Recognition of a Hymenobacter carbohydrate binding domain-containing protein by a minibinder

A site that mixes exposed aromatic rings with amides and charged groups poses a double problem: a binder must cover the rings while compensating the polar groups for any water it displaces. The target here, a carbohydrate binding domain-containing protein from Hymenobacter, presented such a surface across its strands and loops. The binder was a helical miniprotein of 73 residues.

Target sequence: MLPLSVFRPAGAALLLGLTACSTAPATEETGHRVTYNDFEAVDGWGPAVPSLTTEKAHSGRFAVKVDNAVEYSLGYANLLGKASTARMRKLTVRGWARREGPDGSATLVVQVTDPAQGNQQLYWEPLHFAEQVKTPGQWEQISKEYTLPAGLQASHELKVYLWRNSAAQPAYLDDLTITAE

Starting binder sequence: SEKLEELIERIEKMPSPEELKEIADEVVELAKEDPSNLPYIMSAYHKKFNLSPEEFSEKKKEFLEKLREKYGQ

All structures and binding outcomes described here were predicted by computation, and none came from an assay.

In the starting model, the binder's third helix lay against target Trp124 and Trp163, with Tyr40, Ser43, His46 and Lys47 facing the site. Binder Asn50, in the following loop, met a group of target amides, and the fourth helix added Pro53, Phe56 and Lys60. This was the first working design, meaning the best so far, on which the next mutations were made.

Step 1. The combined S43V and P53Y change was predicted to hurt binding severely. Binder Ser43 had rested on target Trp124 and hydrogen-bonded to Asn165, while binder Pro53 had touched target Tyr72. The variant could not be placed reliably on the target. Valine removed a hydroxyl and tyrosine added a bulky ring, but the loss could not be assigned to either mutation alone.

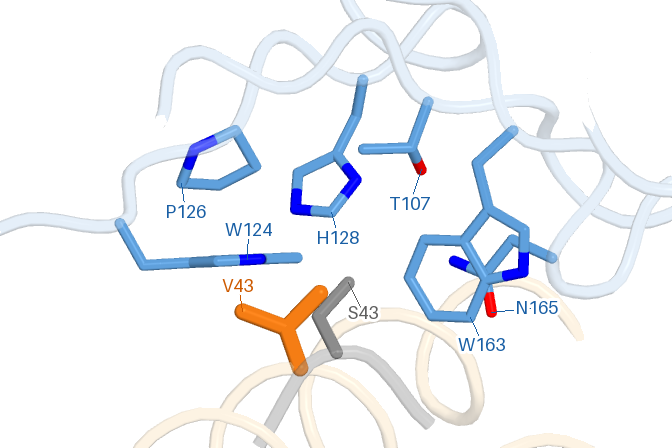
S43V near target Trp124, His128 and Asn165, with the old side chain gray, the new one orange and target residues blue. Dashes in these pictures mark polar contacts in a single prediction; the text follows the consensus of the predictions, so the two can differ.

Step 2. The modelled interaction between the target and the F56R variant suffered greatly. In the working design, Phe56 on the fourth helix lay against target Trp163 and Glu71. Arginine might in principle have paired with the glutamate, yet no dependable binding arrangement emerged. A neutral ring probably suited the neighbouring tryptophan better than a flexible, strongly hydrated cation did.

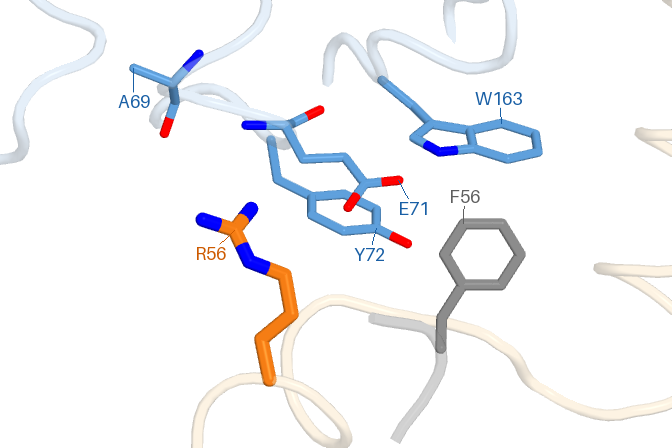
F56R, overlaid on the earlier design's pose, beside target Glu71, Tyr72 and Trp163.

Step 3. S43N came out far behind the working design in predicted binding. Asparagine can form hydrogen bonds, but the complex became too uncertain to show any replacement for serine's contacts with target Trp124 and Asn165. Polarity alone was apparently insufficient, and the short reach and geometry of the hydroxyl may have mattered.

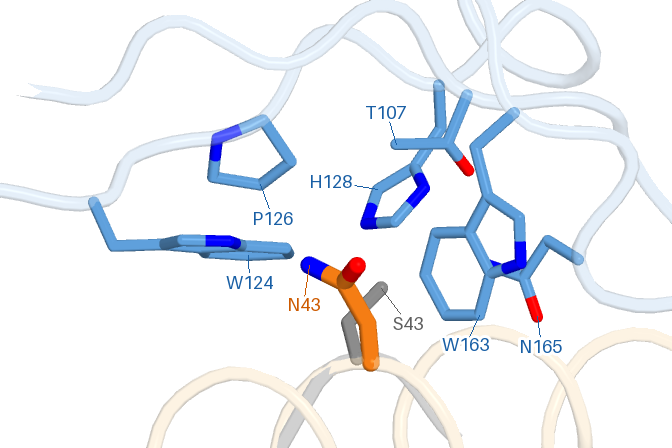
S43N, overlaid on the earlier design's pose, among target Trp124, His128 and Asn165.

Step 4. Given Y40F, the variant was expected to fall well short of the working design in binding the target. Binder Tyr40 had leaned on target His128 and hydrogen-bonded to Glu131. Phenylalanine kept the ring and lacked only the hydroxyl, yet the binder no longer had a well-defined placement. This suggested that a polar partner for Glu131 was an important part of what position 40 supplied.

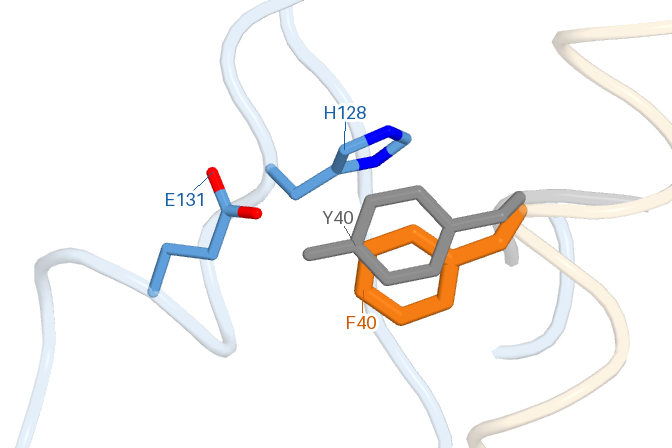
Y40F beside target His128 and Glu131.

Step 5. The N50D change was computed to weaken binding sharply. From its loop, binder Asn50 had hydrogen-bonded to target Gln111 and the backbone of Asn119 while touching Gln121. The variant gave no trustworthy complex. Aspartate has nearly the same shape but is charged and cannot donate a side-chain hydrogen bond, so either the missing donor or the cost of burying a charge could have been responsible.

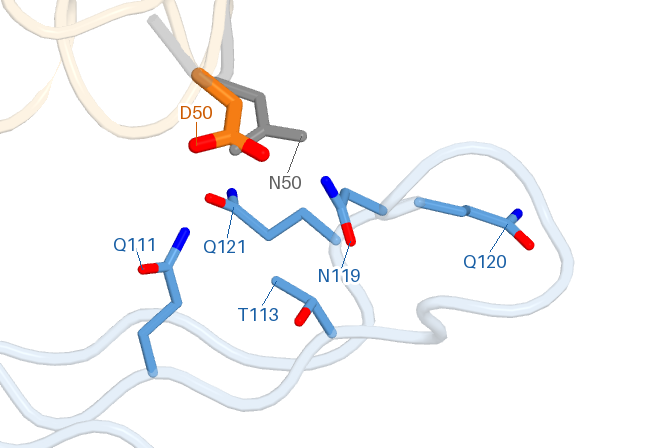
N50D, superposed on the earlier design's pose, near target Gln111, Asn119 and Gln121.

Step 6. The predicted interaction of the K47L variant with the target suffered heavily. Binder Lys47 had lain along target Trp124, formed a salt bridge with Glu125 and hydrogen-bonded through its own backbone to Gln121. The new contacts could not be established. Leucine offers hydrocarbon surface and the same backbone but no charge, which made the missing salt bridge a plausible cause.

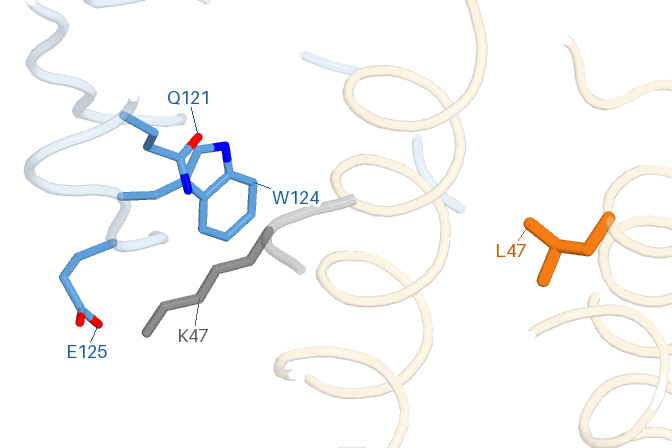
K47L, superposed on the earlier design's pose, with target Gln121, Trp124 and Glu125.

Step 7. Y40R and E69K together came out ahead of the working design in predicted binding. Binder Arg40 formed a salt bridge with target Glu131, where tyrosine had offered a neutral hydrogen bond. Position 69, on the fourth helix, had no persistent target contact before or after, and binder Met42 lost its contact with target Trp163. The new charge pair was a reasonable explanation for the gain, although the two mutations were not separated. Both were carried forward.

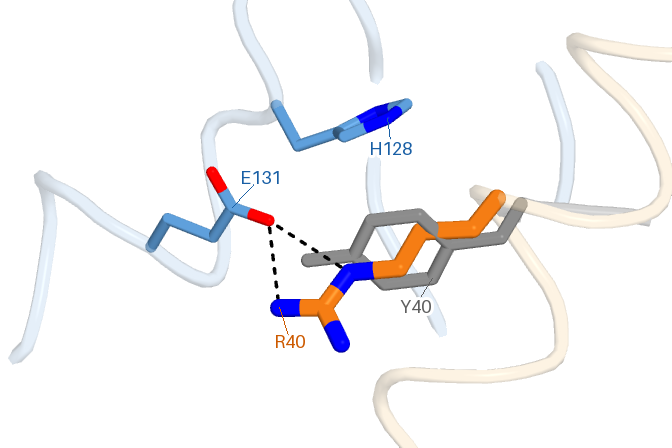
Y40R beside target His128 and Glu131.

Step 8. Given H46I, binding was expected to fall far below that of the new working design. Binder His46 had touched both target tryptophans, Trp124 and Trp163, and hydrogen-bonded to Tyr72. With isoleucine, no convincing docking remained. A branched hydrocarbon seemed a poor substitute for a flat ring carrying polar nitrogens, even in such aromatic surroundings.

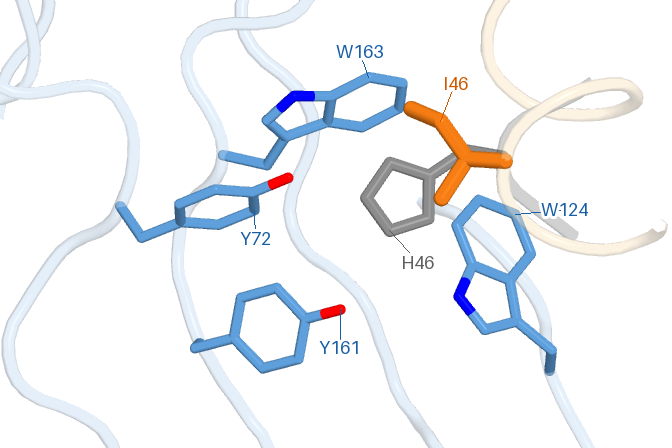
H46I, overlaid on the earlier design's pose, among target Tyr72, Trp124 and Trp163.

Step 9. The H46K change was predicted to hurt binding badly. Lysine can donate hydrogen bonds and interact favorably with aromatic faces, but it too left the binder's position unresolved. Taken with the isoleucine result, this implied that histidine's compact ring was particularly suited to meeting both target tryptophans while reaching Tyr72.

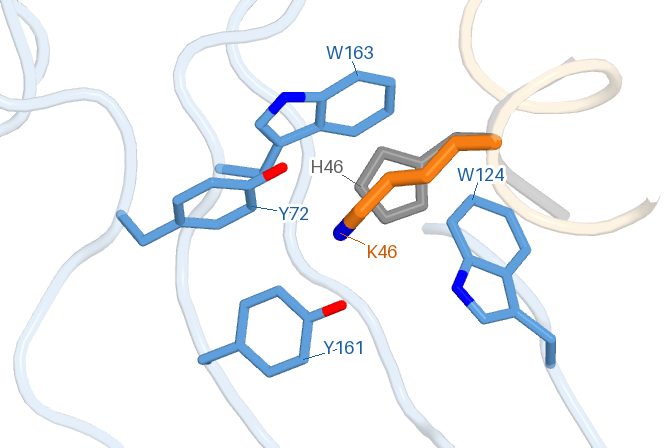
H46K, overlaid on the earlier design's pose, among target Tyr72, Trp124 and Trp163.

Step 10. The modelled interaction between the target and the S36K variant benefited. Binder Ser36, on the third helix, had made no lasting contact, whereas lysine lay against target Ala130 and Glu131. Binder Pro39 also gained a contact with target His128. The longer side chain appeared to extend the edge of the interface, and its charge may have suited the glutamate, although no salt bridge was seen. Lys36 joined the working design.

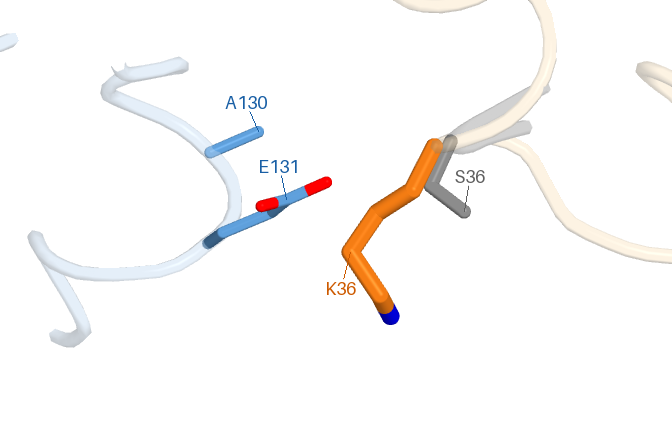
S36K beside target Ala130 and Glu131.

Step 11. P53M came out ahead of the working design in computed binding. Proline on the binder's fourth helix had touched only target Tyr72, but methionine reached Tyr161 as well. Elsewhere, binder Ser43 gained contact with target Pro126, and binder Asn50 lost its hydrogen bond to target Gln111. The flexible, polarizable side chain probably covered the two tyrosines well enough to outweigh that loss. The mutation was kept.

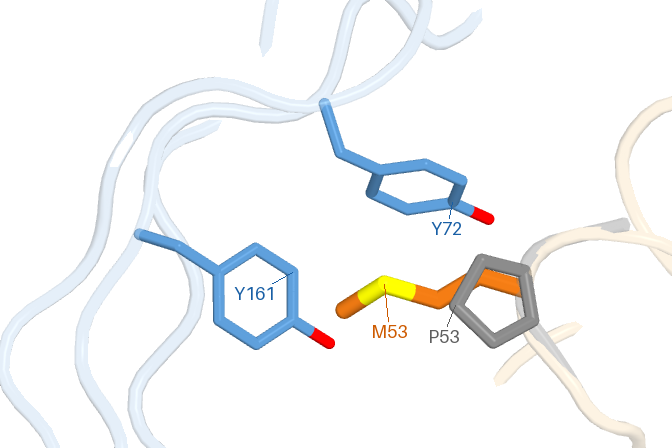
P53M with target Tyr72 and Tyr161.

Step 12. Given S43D, the variant was expected to fall short of the working design in binding the target. Binder Ser43 at this stage hydrogen-bonded to target His128 and Asn165. Aspartate preserved both bonds and the Trp124 contact, while resting against His128 in place of Pro126. Binder Met42 regained target Trp163, and binder His46 added a hydrogen bond to target Trp124. However, binder Lys36 lost target Ala130 and Glu131, and binder Pro39 lost target His128. Accommodating the carboxylate may have shifted the helix at the expense of that end, and serine was retained.

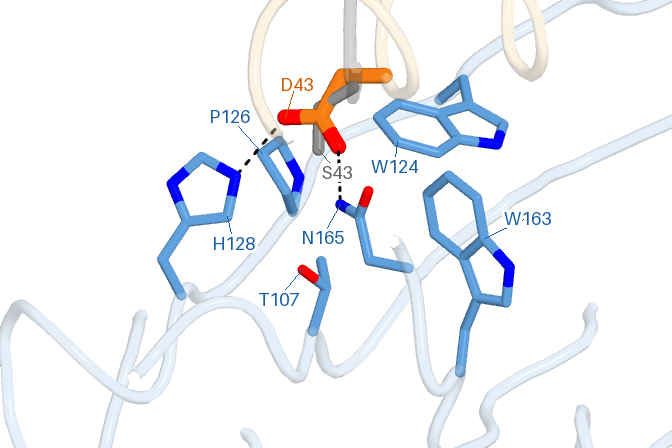
S43D among target Trp124, Pro126, His128 and Asn165.

Step 13. The paired S43G and H46V change was predicted to impair binding greatly. Glycine removed the hydroxyl that had engaged target His128 and Asn165, and it also tends to loosen helices. Valine removed the ring that had met target Tyr72, Trp124 and Trp163. No reliable complex was obtained, and the share of each mutation remained unknown.

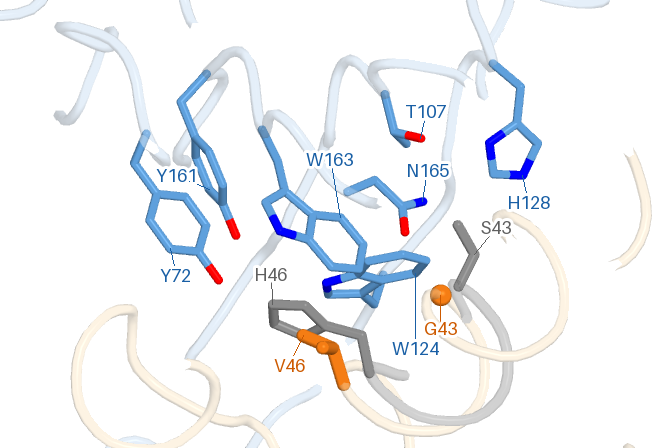
S43G and H46V near target Tyr72, Trp124, Trp163 and Asn165.

Step 14. The computed interaction between the target and the variant bearing S43F and K47L suffered severely. Both binder positions had touched target Trp124, and the variant found no settled orientation. Phenylalanine may have crowded the space that serine occupied, but K47L, which removed the charge facing target Glu125, had already been very damaging alone. The result therefore said little about phenylalanine itself.

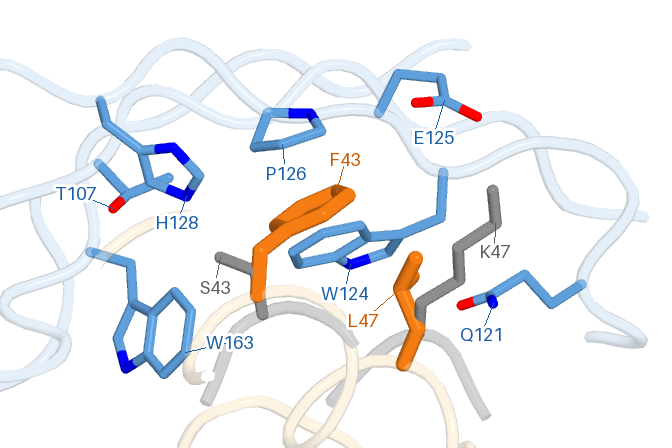
S43F and K47L, superposed on the earlier design's pose, near target Gln121, Trp124, Glu125 and His128.

Step 15. S52P came out ahead of the working design in predicted binding. Neither serine nor proline at this binder loop position made sustained contact with the target, so direct contacts did not explain the gain. Elsewhere, binder Asn50 recovered its hydrogen bond to target Gln111, and binder Ser57 and Leu64 came against target Glu71 and Ser166, respectively. Proline restricts the backbone and may have held the loop and fourth helix in a more suitable arrangement. The mutation was kept.

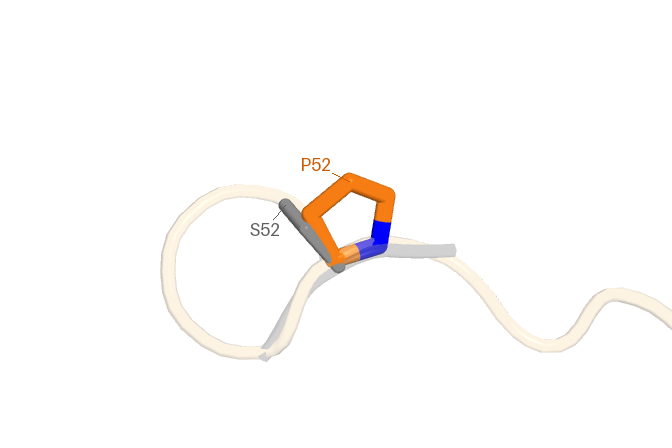
S52P, with no target residue near enough to be drawn.

The design from step 15 was the best overall. It carried S36K, Y40R, S52P, P53M and E69K, had a confidently modelled interface, and was predicted to bind far better than the starting design.

Final binder sequence: SEKLEELIERIEKMPSPEELKEIADEVVELAKEDPKNLPRIMSAYHKKFNLPMEEFSEKKKEFLEKLRKKYGQ

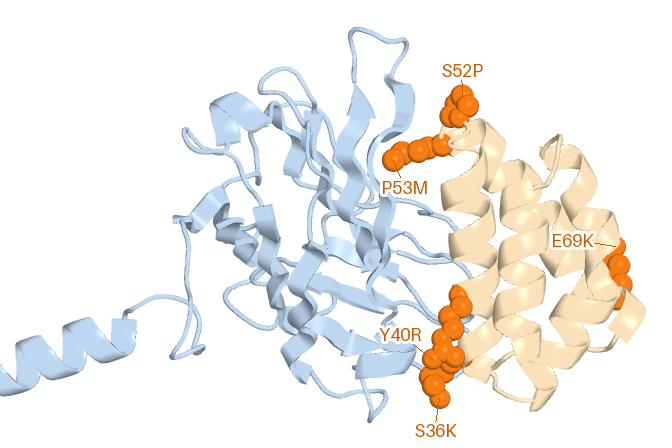
The whole final complex, with the target pale blue, the binder pale orange and side chains that differ from the start as orange spheres.

For this target, the predictions favored a binder core that combined close packing with specific polar groups: a small hydroxyl at 43 for target Asn165, histidine at 46 for Tyr72 and both tryptophans, a long cation at 47 for Trp124 and Glu125, a neutral amide at 50 for Gln111 and Asn119, and an aromatic ring at 56 for Trp163. Around that core they favored long, basic side chains at binder positions 36 and 40 near target Glu131, though Arg40 was assessed only alongside Lys69. They also favored methionine at 53 against the target's two tyrosines, and proline at 52 in the loop. They weighed against enlarging the binder's Ser43, replacing its rings at 46 or 56, making position 50 acidic, or stripping the polar ends from positions 40 and 47.